# Antibody substitutions against a Nocardiaceae oxidase-domain protein

A tryptophan on a loop, beside a largely nonpolar helical stretch, marks the site that this antibody Fv faces. The target is a pyridoxamine 5'-phosphate oxidase N-terminal domain-containing protein from Nocardiaceae.

Target: MTWNDLATSKYALLTTYKKDGTPVGTPVWVAPDGDRILIWTTRESWKVRRMRRDPRVLLQECDNRGRTVGTEVHTGTATILDADGTRHVRDTVASKYGVLGALAIRGHRLLRGAEASVGIAIAERGS

Starting design: VH: QITLKESGPTLVKPTQTLTLTCTFSGFSASTSRDVDSWIRQPPGKALEWLALIDWKNNNDNNPSLKSRLTVTKDTSKNQVVLTMTNMDPVDTATYYCARIGDSLSLDYWGQGTLVTVSS VL: DIQMTQSPSSLSTSVGDRVTITCRASQGMIIDIAWYQQKPGKAPKLLIYETSKLQSGVASRFSGSGSGTDFTFTISSLQPEDVATYFCQQLNIAGITFGQGTKLEIK

Predicted complex (target, then binder):
Amino acid sequence: MTWNDLATSKYALLTTYKKDGTPVGTPVWVAPDGDRILIWTTRESWKVRRMRRDPRVLLQECDNRGRTVGTEVHTGTATILDADGTRHVRDTVASKYGVLGALAIRGHRLLRGAEASVGIAIAERGS
Amino acid sequence: QITLKESGPTLVKPTQTLTLTCTFSGFSASTSRDVDSWIRQPPGKALEWLALIDWKNNNDNNPSLKSRLTVTKDTSKNQVVLTMTNMDPVDTATYYCARIGDSLSLDYWGQGTLVTVSS
Amino acid sequence: DIQMTQSPSSLSTSVGDRVTITCRASQGMIIDIAWYQQKPGKAPKLLIYETSKLQSGVASRFSGSGSGTDFTFTISSLQPEDVATYFCQQLNIAGITFGQGTKLEIK
């Protein structure tokens, strides 16, 4: 599975790192954006805090429970996006995930504009 | 006030295709963004989500049944139609149409229609 | 797919008692948690949406709470008309999943 194929997967397992180096895997929604993979998530979450400190990440295809599919692991570098970038990620996710994506955009607790959610761009990192 | 009503056959033979129609009425500008759903409930068992369709005709089907399900919406007729192929006795259930309105939850339900699948 | 594990499966208690029902989701990223009441032969009725918001026209004795994967539905003082089956429901990117239900009866 290529980086571009992973960007079109329904879910990816995002691995971020604690301060002590411990890896933490979290299933996330992904969307393609050229050579980047976009992630839309809660601004005040541990995965976002971890990526602010250490932008190194891994991405693997997974199911909605985070169980990995296949064996290929991709390395990436995370960038936390500003309000405009977050809006772009939100719109791209809504376009990709159909009715459920549109409901997520409308969701009051998850989608209170730029303050409640944040977009993240992952650039593929060479091995 | 918004009302929903399911219509279609109540008895289907195994392997046949079920077609159910949900007809809705009532008017509100806020309901133009509503999401319609098909839900079923086997006798004495849990509810199972079948499909969603929005005002733009975008559709998500339950992955476990996705190859058997087709959902269409005709806003000019106020109708949402479910087609479910290759019916089996385990598909015997009450079939509901329901709508996600202003909340993210199913706040409008039809009365349901029992569909029995037997030879 | 995401499972909602609802507990207890049945409950028999007295009028005026406090009733607590729980749901646990097998995974996070829940967009919506709702609670429904269903009486025999009837469609479900929405009581609670967005974890804790009371639907219009629903009695204030019903409440919901929770976060993450653990959610609670409460009836503060059981009334005779509350005899029904109660379901939780989650919405996320994978779709809609219902709990198996809790049948509530009066002793």

All structures and outcomes here are computed, not measured. Numbering runs sequentially along each chain. Antibody residues carry VH or VL, and unmarked residues are the target's. Each variant is compared with the reference, the best design so far.

## VH S32P/D60N/L104G, VL I93P

VH D60 hydrogen-bonds to the backbone of V99 and L100, VH L104 touches L103 and G107, and VL I93 meets Y11, W29 and Y97. What follows from replacing these and the unengaged VH S32?

Prediction: Affinity falls, and the complex cannot be placed confidently, so the cause is unclear.

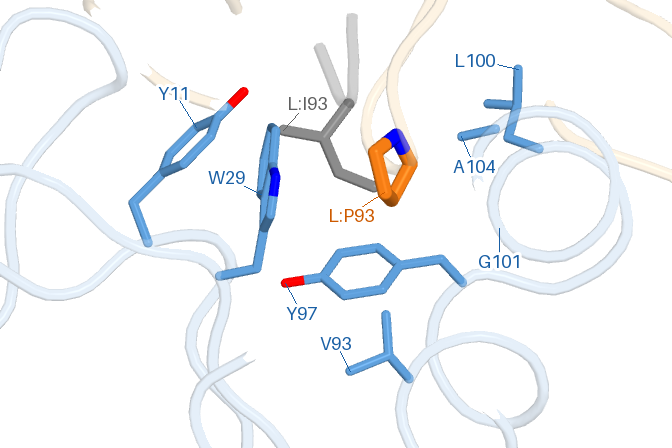
VL I93P near Y11, W29 and Y97, with the old side chain gray, the new one orange and target residues blue. Throughout, dashed lines are the polar contacts of just the one model drawn; a bond that most other predictions lack is treated as absent in the text.

## VH D102P/L104V, VL I31T

VH D102 has no steady partner, VH L104 touches L103 and G107, and VL I31 meets W29 and A104. How do their replacements fare?

Prediction: Affinity stays about level. VH V104 adds R106, and VL T31 trades W29 for G107. New polar bonds to R109 may offset those lost to R106 and N64. The starting design remains the reference.

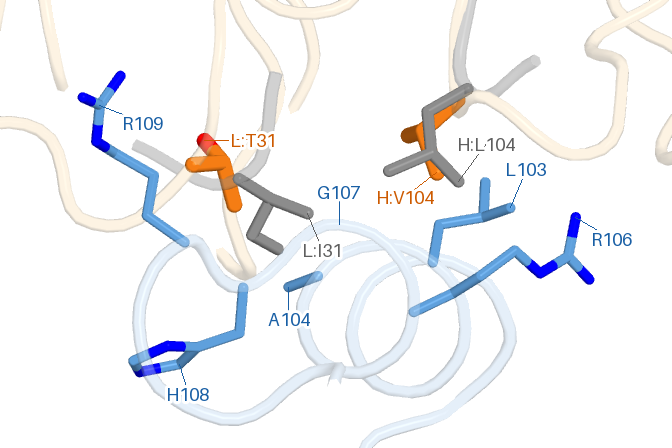
VH L104V and VL I31T near L103, A104 and G107.

## VH N59T, VL N92Y/G95K

VH N59 grazes V99, while VL N92 and VL G95 graze L100. What does changing this fringe do?

Prediction: Affinity falls. No reliable arrangement emerges, so crowding by the larger VL side chains is only a guess.

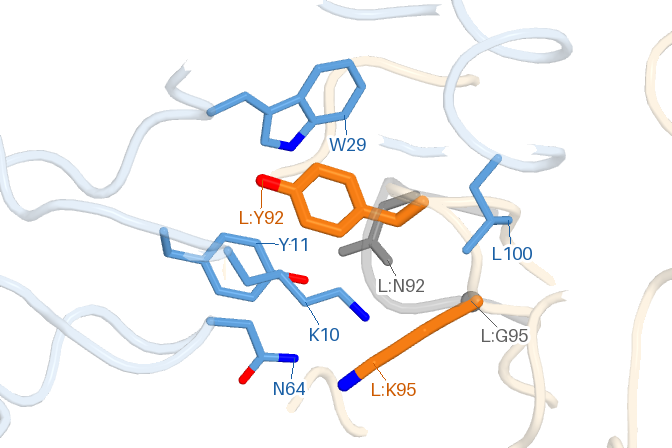
VL N92Y/G95K near Y11, W29 and L100.

## VH D102W, VL L91Y/I93V

VL L91 rests on L103, and VL I93 on Y11, W29 and Y97. What if the latter shrinks while VL L91 and the unengaged VH D102 turn aromatic?

Prediction: Affinity falls, with the modelled complex too uncertain to show why.

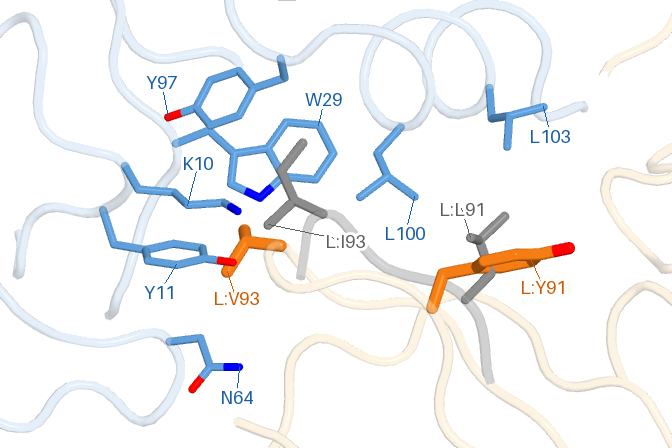
VL L91Y/I93V near W29, Y97 and L103.

## VH N58K, VL Q27Y/I93F/A94L

VL Q27 hydrogen-bonds to the backbone of N64 and R65, and VL I93 touches Y11, W29 and Y97. VH N58 skims V99, and VL A94 skims Y11 and L100. What do larger residues bring?

Prediction: Affinity rises, and this variant becomes the reference. VL F93 fills a pocket formed by W29, W40, V93, Y97, A104 and I105, while VL L94 covers K10, Y11, W29 and Y97. VL Y27 hydrogen-bonds to Y11, and VH K58 stays peripheral. Burying more nonpolar surface probably helps, though no substitution is tested alone.

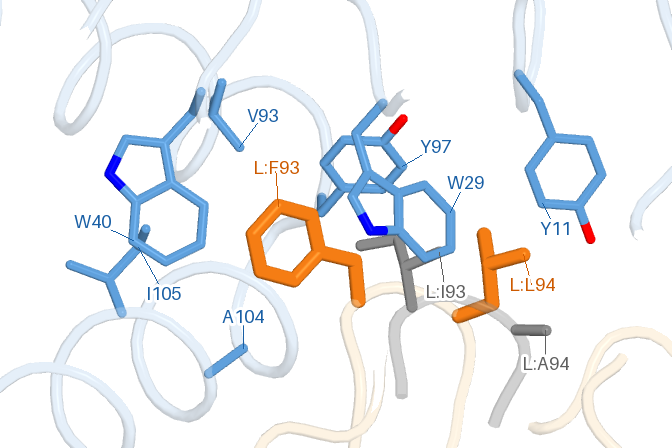
VL I93F/A94L near Y11, W29, W40 and Y97.

## VH D102P/L104V, VL I30Y

VH D102 brushes L110, VH L104 meets L103, R106 and G107, and VL I30 lacks a steady partner. What happens when they change?

Prediction: Affinity falls. Both VH positions keep their partners, and VL Y30 gains H108, A116 and S117, so the contacts do not explain the loss.

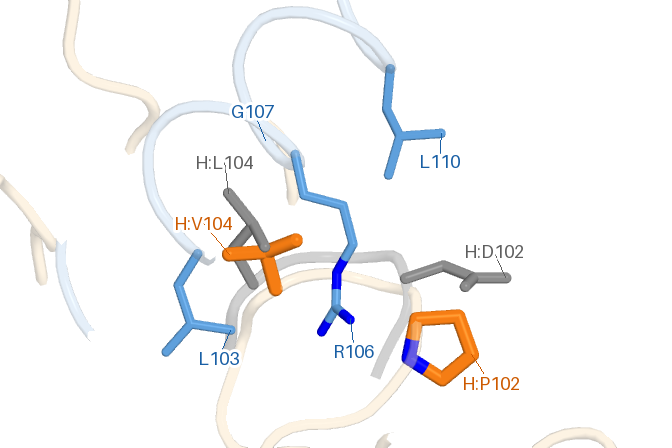
VH D102P/L104V near L103, R106, G107 and L110.

## VH D60P, VL N92K/F93I/L94F

VH D60 holds the backbone of V99 and L100, while all three VL residues touch W29. How does replacing them turn out?

Prediction: Affinity falls sharply, leaving no dependable structure. Proline cannot supply aspartate's side-chain hydrogen bonds, and isoleucine probably underfills the pocket.

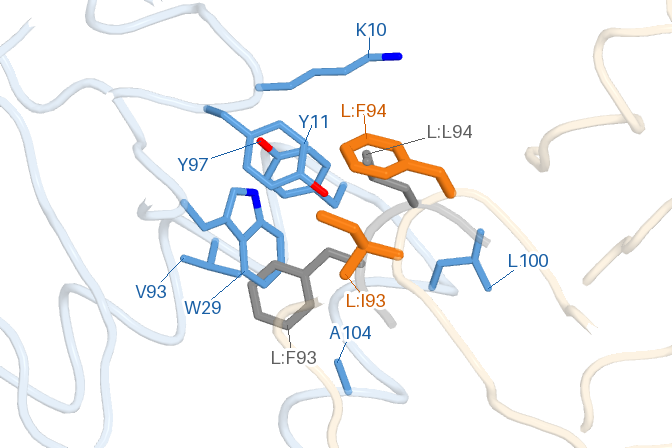
VL F93I/L94F near Y11, W29 and Y97.

## VL M29I/I31T/F93P/L94F

VL M29 touches V28 and W29, VL I31 touches A104, and VL F93 occupies the pocket with VL L94 alongside. What comes of these substitutions?

Prediction: Affinity falls. VL T31 and VL F94 keep the old contacts, but VL I29 disengages and VL P93 misses W40, V93 and I105. The lost packing is a plausible cause.

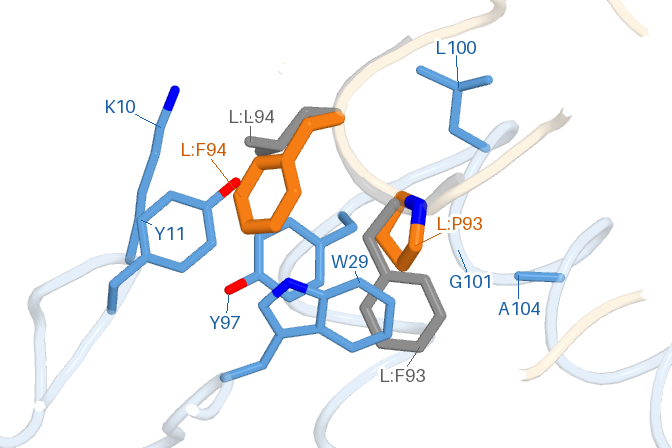
VL F93P/L94F near Y11, W29, Y97 and A104.

## VH L52V, VL L91V/F93H

VH L52 lies against V99 and L100, and VL L91 against L100, L103 and A104. What if both shorten and histidine replaces VL F93 in the pocket?

Prediction: Affinity falls. VH V52 keeps its partners, but VL V91 hardly reaches the helix and VL H93 retains only Y97. A smaller, more polar ring probably suits this greasy pocket poorly.

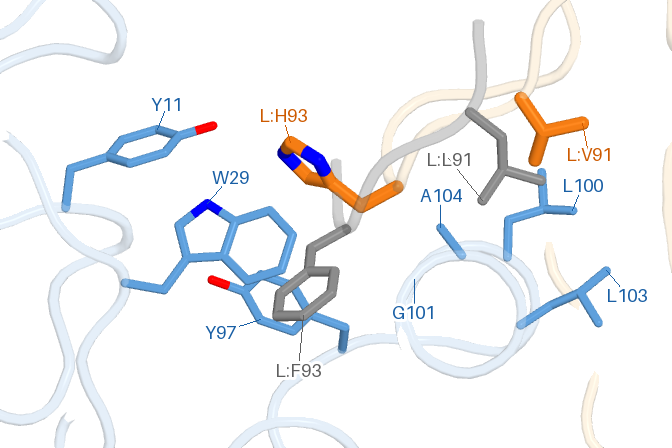
VL L91V/F93H near W29, Y97 and L100.

## VH D60W, VL Y27Q/N92W

VH D60 hydrogen-bonds to V99 and L100, VL Y27 does so to Y11, and VL N92 touches W29. How do two tryptophans and a restored glutamine fare?

Prediction: There is a steep fall in affinity, and placement is uncertain. Every tested replacement of VH D60 accompanies a loss, suggesting that its backbone bonds matter, although other substitutions always come with it.

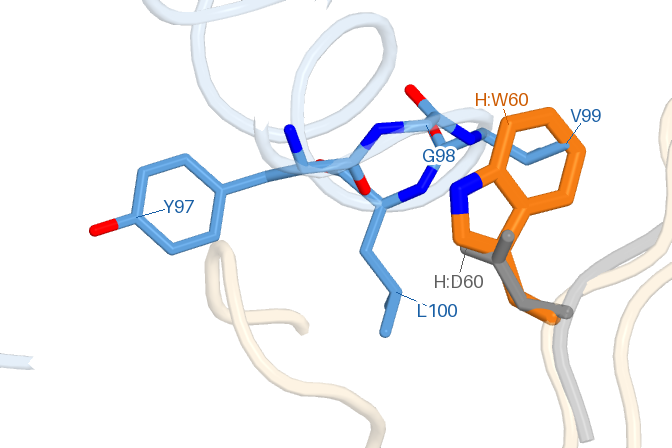
VH D60W near G98, V99 and L100.

## VH D102P, VL I30Y

VH D102 only brushes L110, and VL I30 has no lasting contact. What does this pair do with VH L104 intact?

Prediction: Affinity still falls. VH P102 grazes R106, and VL Y30 meets W29 while VL L94 loses it, perhaps displacing useful packing.

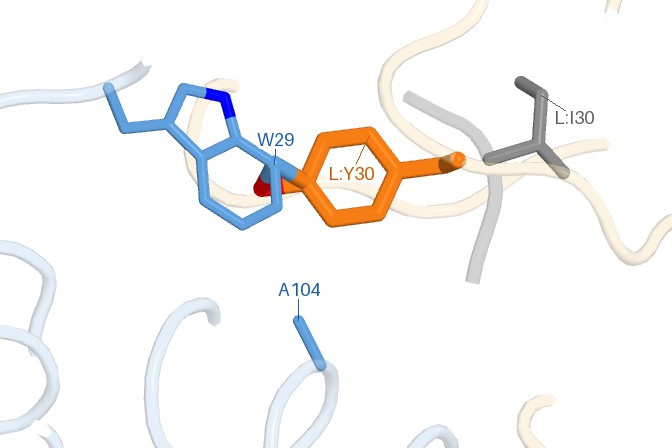
VL I30Y near W29 and A104.

## VL I30Y/N92S

What if tyrosine at the unengaged VL I30 comes with serine at VL N92, which touches W29?

Prediction: Affinity falls. VL Y30 merely skims W29 and R112, and VL S92 leaves W29 for a faint contact with L100. Tyrosine finds different partners in each variant carrying it, suggesting that it has no settled place.

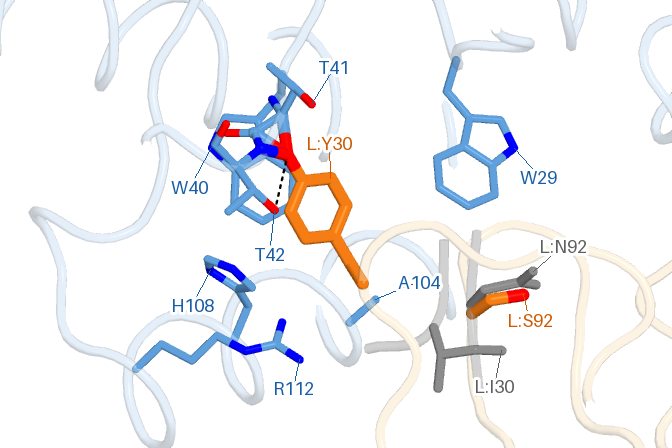
VL I30Y/N92S near W29, H108 and R112.

## VH D102P, VL E50L

VH D102 grazes L110, and VL E50 lies against L111. What follows from removing both charges?

Prediction: Affinity rises, and both substitutions enter the reference. VL L50 rests on L111, which VH P102 just brushes. Leucine plausibly suits this nonpolar neighbour better than glutamate does, though the two effects are not separated.

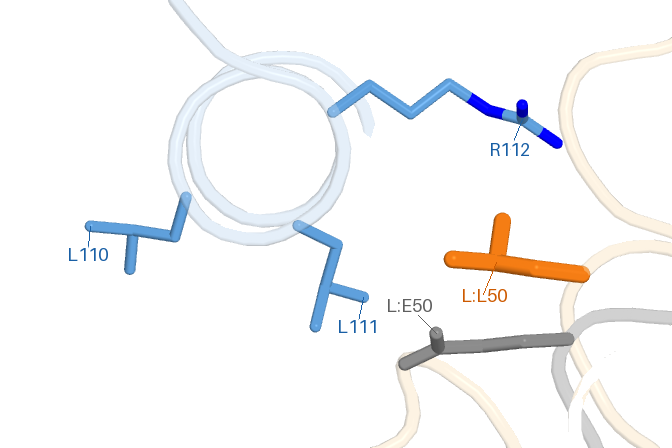
VL E50L near L110, L111 and R112.

## VH I100V, VL K53M/L91I/F93W

VH I100 touches L103, VL K53 skims L111, and VL L91 meets L100. What if they change as VL F93 grows within the pocket?

Prediction: Affinity falls a long way. VH V100 and VL I91 keep their partners, VL M53 disengages, and VL W93 loses G101 and I105. The larger ring may fit awkwardly, but these modest shifts hardly explain so large a drop.

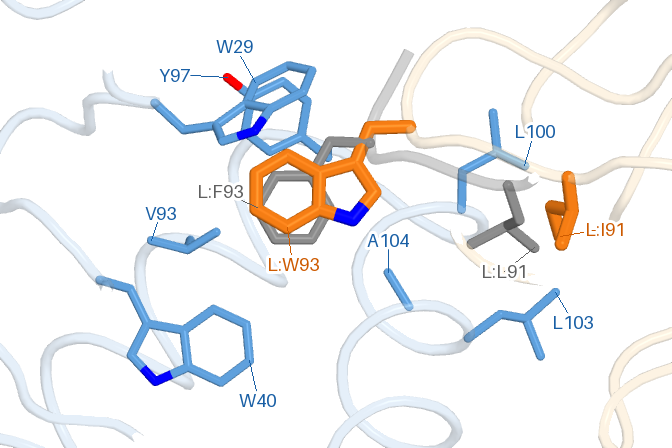
VL L91I/F93W near W29, W40 and L100.

## VH S103I, VL I30M/F93Y

VH S103 brushes L111, and VL I30 is unengaged. What does replacing them do when the pocket's VL F93 also gains a hydroxyl?

Prediction: Affinity falls, despite added VH contacts with L103 and R106. VH I103 grazes L110, and VL M30 stays free. VL Y93 loses W40 and I105, possibly because its hydroxyl is costly to bury.

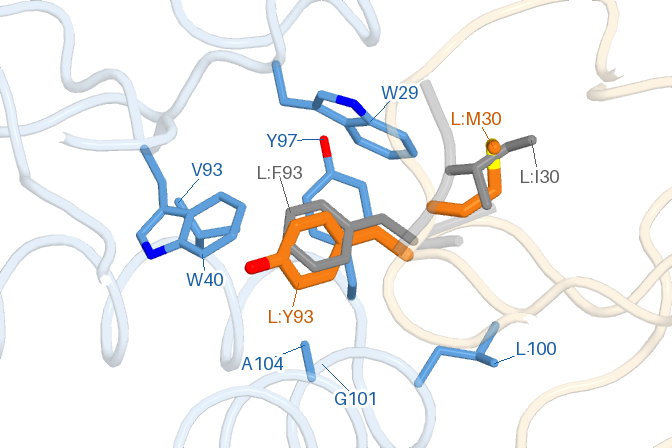
VL I30M/F93Y with W29, W40 and Y97.

## VH P102A, VL L50I/L94T

VH P102 grazes L111, VL L50 rests on it, and VL L94 touches K10, Y11 and Y97. How do alanine, isoleucine and threonine compare?

Prediction: Affinity rises, making this the reference. VL T94 keeps those partners and hydrogen-bonds to Y11, VL I50 adds R112, and VH A102 stays marginal. VL T51 also hydrogen-bonds to R112, and VL I31 reaches H108. Polar bonds added around preserved packing may explain the gain.

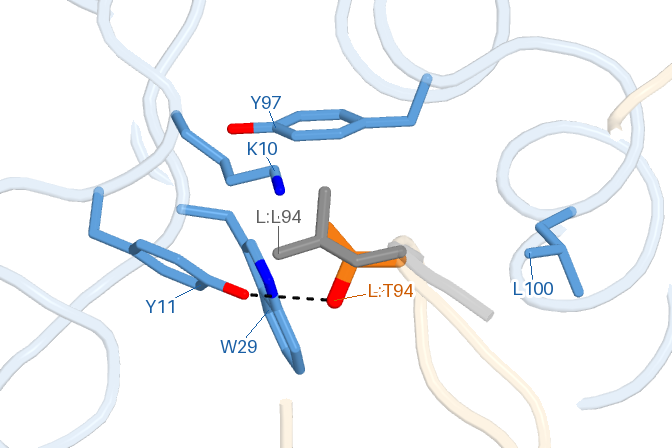
VL L94T near K10, Y11 and Y97.

## VH N58K/D102A, VL Q27Y/E50I/I93F/A94T

The best design overall carries these substitutions, and its predicted affinity is far above that of the start.

Final design: VH: QITLKESGPTLVKPTQTLTLTCTFSGFSASTSRDVDSWIRQPPGKALEWLALIDWKNKNDNNPSLKSRLTVTKDTSKNQVVLTMTNMDPVDTATYYCARIGASLSLDYWGQGTLVTVSS VL: DIQMTQSPSSLSTSVGDRVTITCRASYGMIIDIAWYQQKPGKAPKLLIYITSKLQSGVASRFSGSGSGTDFTFTISSLQPEDVATYFCQQLNFTGITFGQGTKLEIK

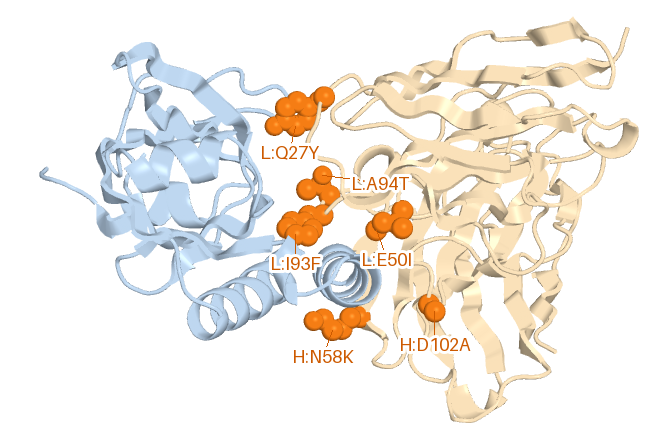
The whole complex, with the target pale blue, the antibody pale orange and side chains that differ from the start as orange spheres.

## What does this target want from a binder?

The predictions favor phenylalanine at VL 93, in the pocket lined by W29, W40 and Y97. They also favor aspartate at VH 60, bonding to the backbone of V99 and L100. Nonpolar side chains at VH 52, VH 100, VH 104 and VL 91 cover the helix, while VL M29 lies against V28 and W29. At the edges, the preferred combination has an aliphatic residue at VL 50 against L111 and threonine at VL 94 bonding to Y11.

The predictions argue against smaller, larger or more polar replacements for VL F93, against replacing VH D60, and against tyrosine at VL 30. Each of these preferences is inferred from substitutions made in combination.